Target, a putative ester cyclase from Kribbella: MDHETAEDFYRRYMERCNAHRFDELDEFVHQDVRINDEPAGLDQYAAGLRAMVAPFVDYRWQVLELLVDGDRLAARFNDTGVLRDGRKLETQEFAVYHLDDGKIAEVRGVWVKADTSVLNQLDDA

Starting minibinder, 66 residues: IRRLLAETEPKIRELARNYGPEEAMARALELIEEVVEENPQYPPGDLREALIVPAQEVMSQRFGGP

The site includes a target helix bearing Ala47, Gly48 and Arg50, strands bearing Arg87 and Trp111, and a helix near the C-terminus bearing Leu122. The binder meets these with its second helix, third helix and N-terminal end, respectively, while its last residue, Pro66, rests against target Met14, Leu49, Trp61 and Phe77.

Structures and effects here are computed, not measured: each comparison rests on how a structure predictor scores the interface. Each mutant is made from the parent sequence, the best design so far.

## Mutant 1: D46G

What happens when D46G removes an acidic side chain from the binder's third helix?

Prediction: The score is about level, and the parent sequence stays. Asp46 forms a salt bridge with target Arg87 and lies against target Leu122, whereas glycine only grazes them. Binder Glu49 also pairs with that arginine, which may cushion the loss.

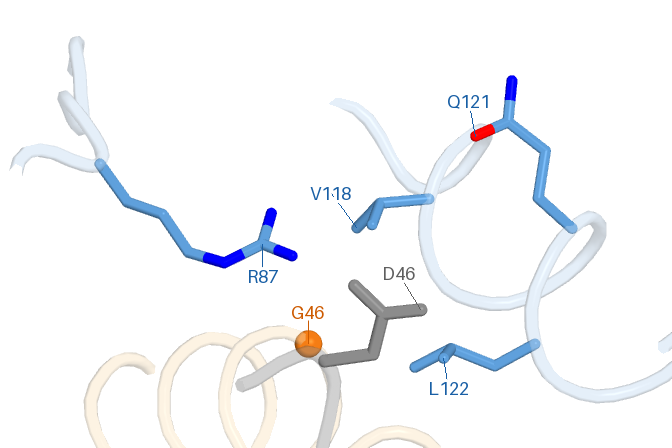
D46G, with the old residue gray, the new one orange, and target Arg87, Val118, Gln121 and Leu122 blue. Dashes in these pictures mark polar contacts in a single prediction; the text counts only contacts that most of the models share.

## Mutant 2: L47R

How does L47R, which puts a charge at the next position, fare?

Prediction: It scores far below the parent sequence and is dropped. Leu47 only brushes target Leu122, and arginine finds no lasting partner, so the contacts explain little. The leucine may support the binder's own fold.

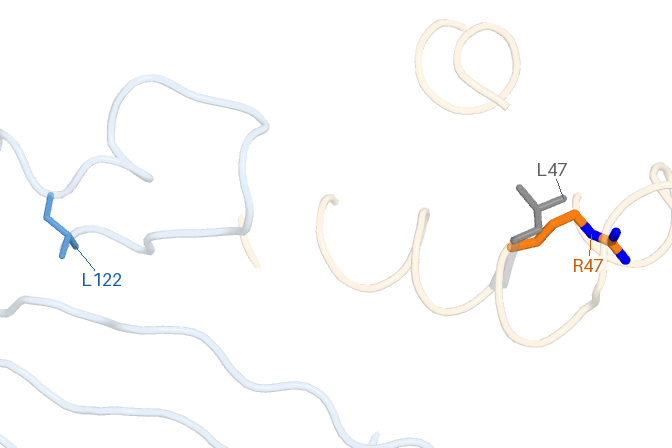
L47R beside target Leu122.

## Mutant 3: P54V

What follows when P54V replaces a proline within the third helix?

Prediction: The mutant is superior by the score, and P54V is carried forward. Neither residue makes a stable target contact. Proline lacks the backbone NH needed for helical hydrogen bonding, so valine may steady the helix. Among other shifts, binder Glu49 and Val53 gain contact with target Leu83 and Leu89, respectively.

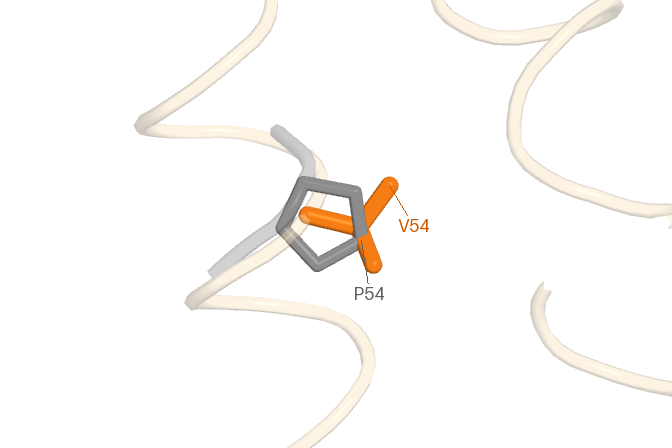
P54V, with no target residue close enough to draw.

## Mutant 4: E22T

Does shortening a second-helix side chain with E22T matter?

Prediction: Predicted binding is weaker, so Glu22 stays. Glutamate lies against target Ala47 and Arg50, while threonine scarcely reaches the alanine. A long, acidic side chain probably suits the neighboring positive charge.

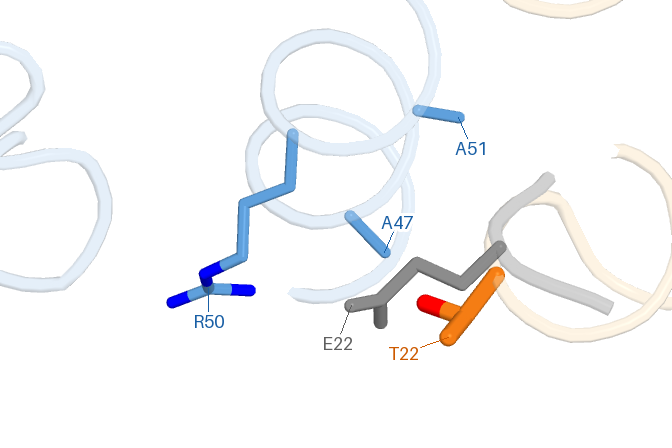
E22T with target Ala47, Arg50 and Ala51.

## Mutant 5: P21L

What does P21L do to the binder's second helix contact?

Prediction: It roughly ties with the parent sequence and is not kept. Pro21 sits against target Gln44, Ala47 and Gly48, and leucine retains only the glycine. New contacts elsewhere, including binder Leu29 with target Ala54, may compensate.

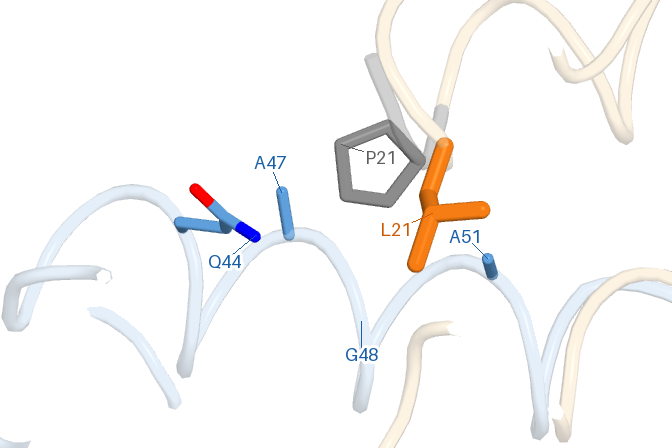
P21L facing target Gln44, Ala47, Gly48 and Ala51.

## Mutant 6: E22Y

How does an aromatic ring, introduced by E22Y, compare with glutamate?

Prediction: The mutant is far inferior by the score and is discarded. Despite its size, tyrosine only skims target Ala47 and Ala51 and loses target Arg50. Both replacements of Glu22 give up that arginine, suggesting that neutral side chains serve it poorly.

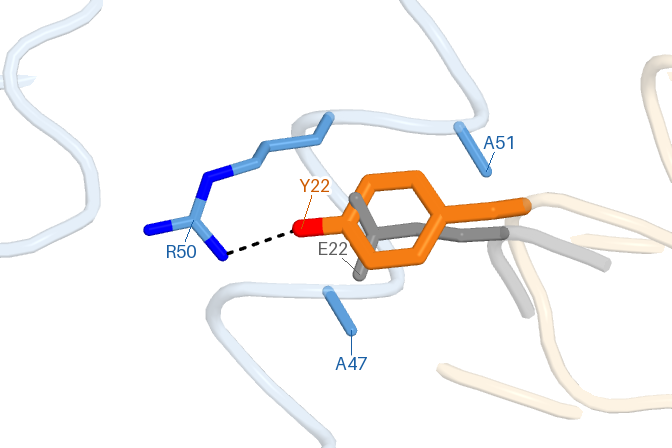
E22Y near target Ala47, Arg50 and Ala51.

## Mutant 7: R2L

What if R2L makes a first-helix position hydrophobic?

Prediction: It scores below the parent sequence, which keeps Arg2. Arginine's hydrogen bond to target Asn120 gives way to a faint touch. Leucine's side chain cannot form hydrogen bonds, so it may be a poor match for this polar spot.

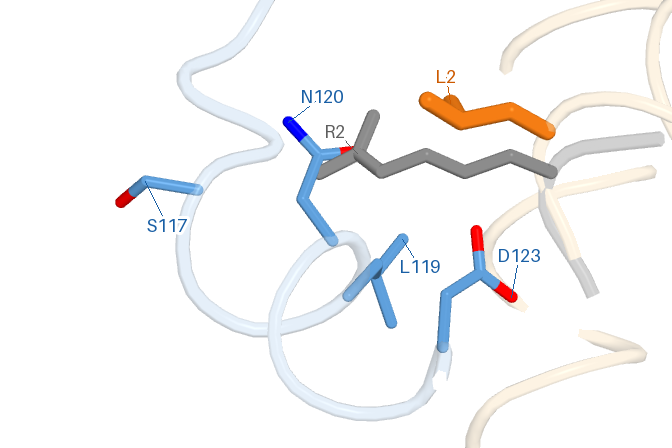
R2L with target Ser117, Leu119, Asn120 and Asp123.

## Mutant 8: Q61Y

What is the effect of Q61Y, late in the third helix?

Prediction: Predicted binding is essentially unchanged, and the edit is left out. Gln61 lightly touches target Asn36, and Tyr61 makes a backbone hydrogen bond to it. Glutamine makes such a bond in the starting design too, so the bond needs no ring.

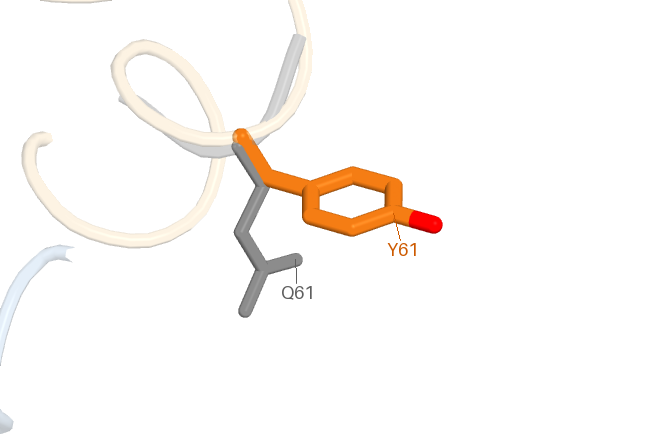
Q61Y, with no target residue close enough to draw.

## Mutant 9: P21N

How does the small polar side chain of P21N perform?

Prediction: This mutant is inferior by the score, so Pro21 remains. Asparagine keeps target Ala47 and Gly48 but loses Gln44. It retains more of proline's contacts than leucine did, so contacts alone do not explain the result. Holding a polar amide against this nonpolar patch may be costly.

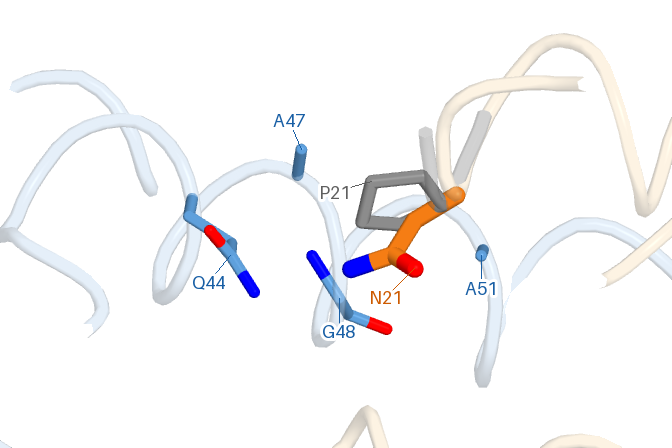
P21N opposite target Gln44, Ala47, Gly48 and Ala51.

## Mutant 10: S60G

What comes of removing a third-helix side chain with S60G?

Prediction: The score hardly moves, and the parent sequence stands. Ser60 rests on target Met52 and Trp111, while glycine makes only glancing contact with them and target Asn36. Serine's packing apparently contributes little.

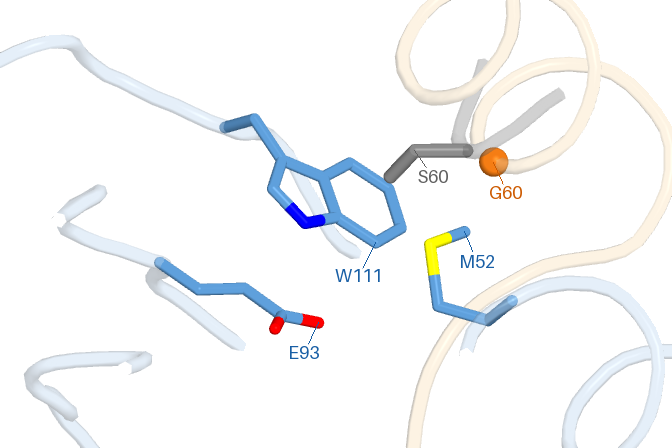
S60G with target Met52, Glu93 and Trp111.

## Mutant 11: I1M

Does I1M, at the binder's N-terminus, make a difference?

Prediction: Predicted binding is stronger, and I1M joins P54V in the parent sequence. Ile1 just brushes target Leu119, whereas methionine settles against target Leu122. Its longer, flexible chain probably reaches this hydrophobic surface more easily. The hydrogen bond from binder Arg2 to target Asn120 disappears, so that particular bond seems dispensable.

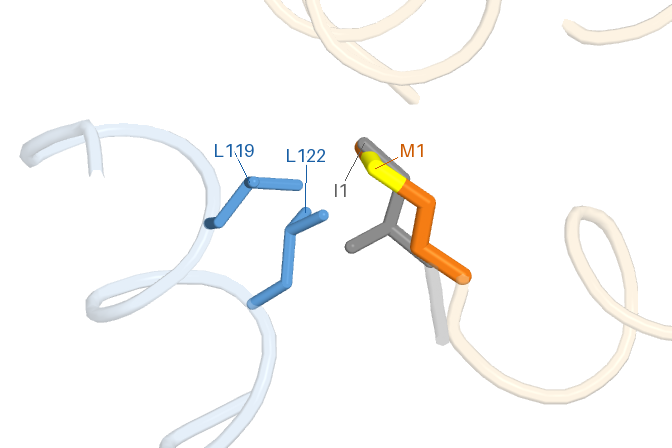
I1M beside target Leu119 and Leu122.

## Mutant 12: S60H

What happens when S60H places a polar ring in the third helix?

Prediction: The mutant scores above the parent sequence and replaces it. Histidine keeps serine's contacts with target Met52 and Trp111 and adds packing against target Glu93, Gly109 and Val110. It also forms a hydrogen bond to Glu93 and a backbone hydrogen bond to target Asn36. The ring probably fills space that serine and glycine both leave empty, while giving the acid a partner.

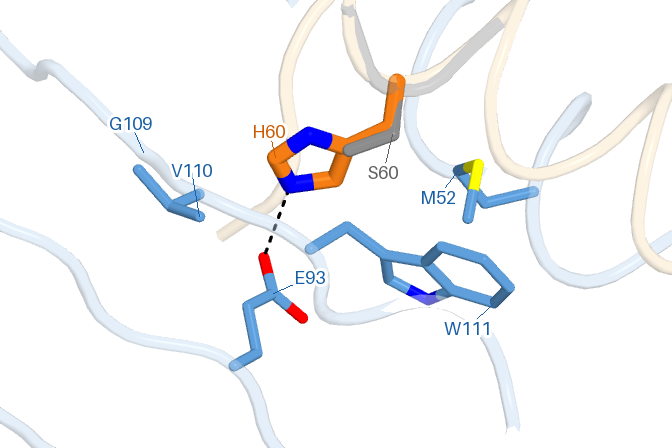
S60H among target Met52, Glu93, Gly109, Val110 and Trp111.

## Mutant 13: G65F

How does the design respond to G65F in its C-terminal loop?

Prediction: Predicted binding weakens, so Gly65 is retained. Glycine's backbone hydrogen bond to target Tyr45 is exchanged for packing against target Ile35, Val107, Gly109 and Val110. Meanwhile, binder His60 loses its bond to target Glu93 and its contact with Gly109. The two rings may compete for space, so added contacts come at the expense of existing ones.

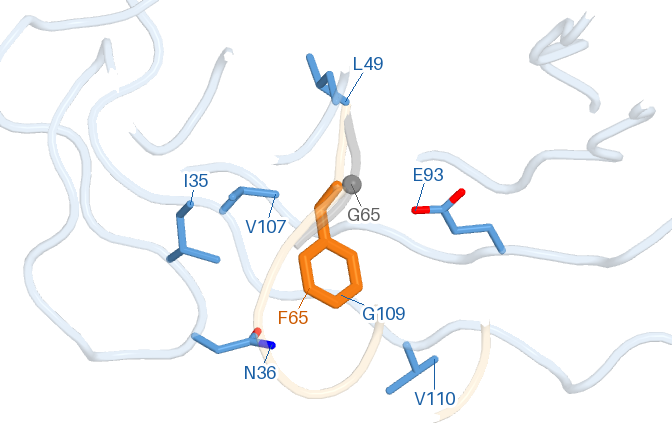
G65F among target Ile35, Glu93, Val107, Gly109 and Val110.

## Mutant 14: G45P

What does G45P, which restricts the backbone early in the third helix, change?

Prediction: The two designs score about alike, and Gly45 stays. Glycine grazes target Asp85 and Arg87, while proline makes a backbone hydrogen bond to the arginine. Binder Glu49 stops packing against that same residue, so gain and loss may cancel.

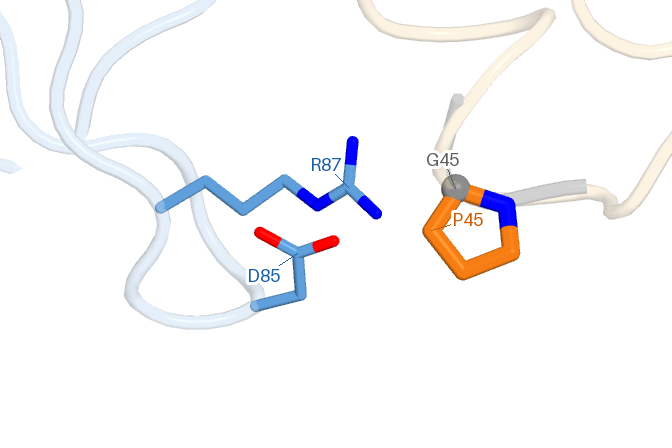
G45P near target Asp85 and Arg87.

## Mutant 15: P21Y

How does P21Y, with a large ring facing the target helix, compare?

Prediction: Predicted binding is much weaker, and the edit is rejected. Of proline's target partners, tyrosine keeps only Gly48. Next door, binder Glu22 loses target Ala47 and its salt bridge to target Arg50. The ring is probably too bulky for the close approach of these helices.

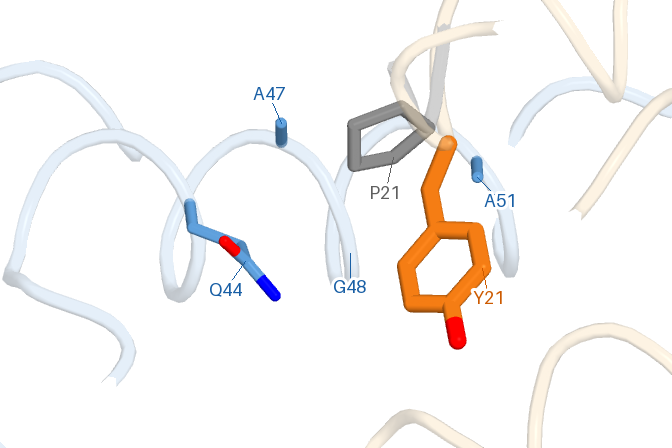
P21Y facing target Gln44, Ala47, Gly48 and Ala51.

## Mutant 16: E57L

What results when E57L swaps a third-helix acid for a hydrophobic residue?

Prediction: The score is much the same, so the parent sequence keeps Glu57. Glutamate contacts target Trp111 and forms a salt bridge with target Lys113, while leucine holds only the tryptophan. The bridge may be worth little, or a regained contact between binder Val53 and target Leu89 may offset its loss.

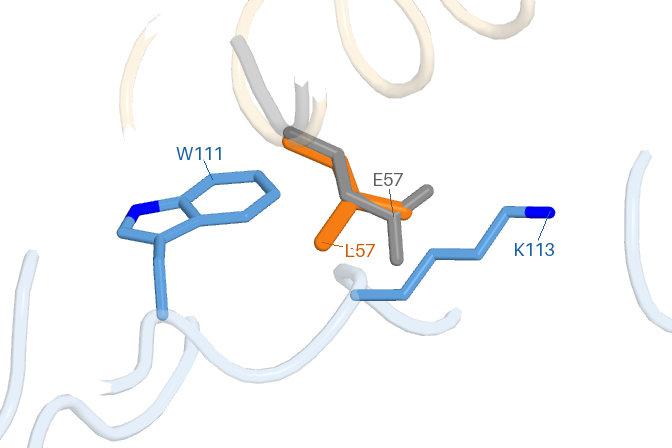
E57L with target Trp111 and Lys113.

## Mutant 17: R2H

How does R2H, a shorter polar option in the first helix, fare?

Prediction: It scores on a par with the parent sequence and is not adopted. Arg2 now lies against target Asp123. Histidine forms a hydrogen bond to that aspartate and touches target Leu119 and Asn120. Taken with R2L, this suggests that polarity matters more here than arginine itself.

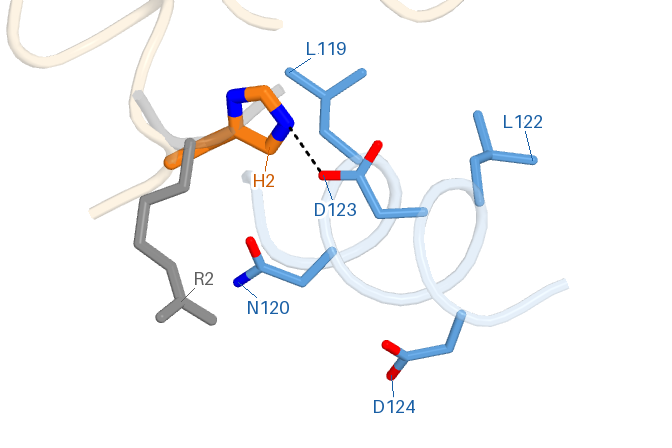
R2H near target Leu119, Asn120 and Asp123.

## Mutant 18: P21L

What does P21L do now that the parent sequence also carries I1M and S60H?

Prediction: This time it is inferior by the score, and Pro21 stays. Leucine again keeps target Gly48 while losing Gln44 and Ala47. It also costs binder Glu22 its salt bridge to target Arg50, which the earlier parent sequence lacked. That may explain why the same edit fares differently in a new background.

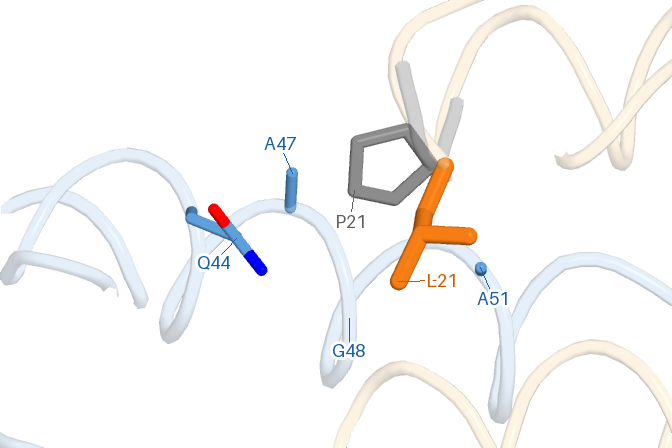
P21L beside target Gln44, Ala47, Gly48 and Ala51.

## The resulting design

The best design is mutant 12, which carries I1M, P54V and S60H. It scores far above the starting design, and its interface is predicted with confidence.

Final sequence: MRRLLAETEPKIRELARNYGPEEAMARALELIEEVVEENPQYPPGDLREALIVVAQEVMHQRFGGP

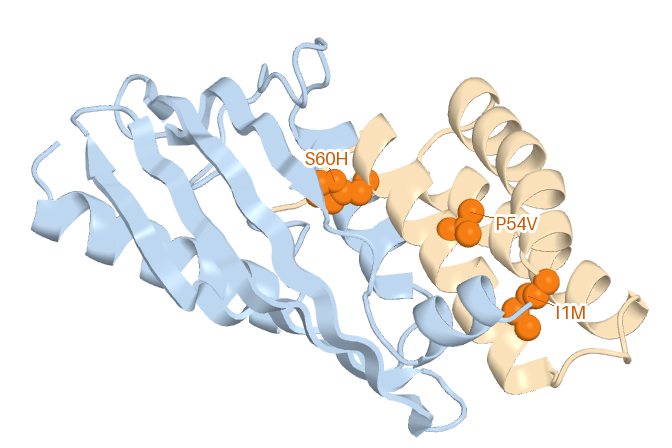
The final complex, with the target pale blue, the binder pale orange, and the side chains changed by I1M, P54V and S60H as orange spheres.

## What this target wants

The predictions favor a binder whose third helix carries much of the interface, with histidine at 60 to reach target Glu93 and Trp111, and valine over proline at 54. In the second helix they favor compact Pro21 against target Ala47 and Gly48, followed by long, acidic Glu22 for target Arg50. At the N-terminus they favor flexible, hydrophobic Met1 and a polar residue at 2.

The modelled interface also includes binder Glu49 paired with target Arg87, binder Met25, Leu29 and Ile52 around target Pro55, binder Val53 and Gln56 on target Trp111, and binder Pro66 among hydrophobic target residues. These positions were never edited, so their preferences are untested.

The predictions argue against bulky rings at binder positions 21, 22 and 65, asparagine or leucine at 21, threonine at 22, leucine at 2 and arginine at 47. They tolerate losing the salt bridge of either Asp46 or Glu57.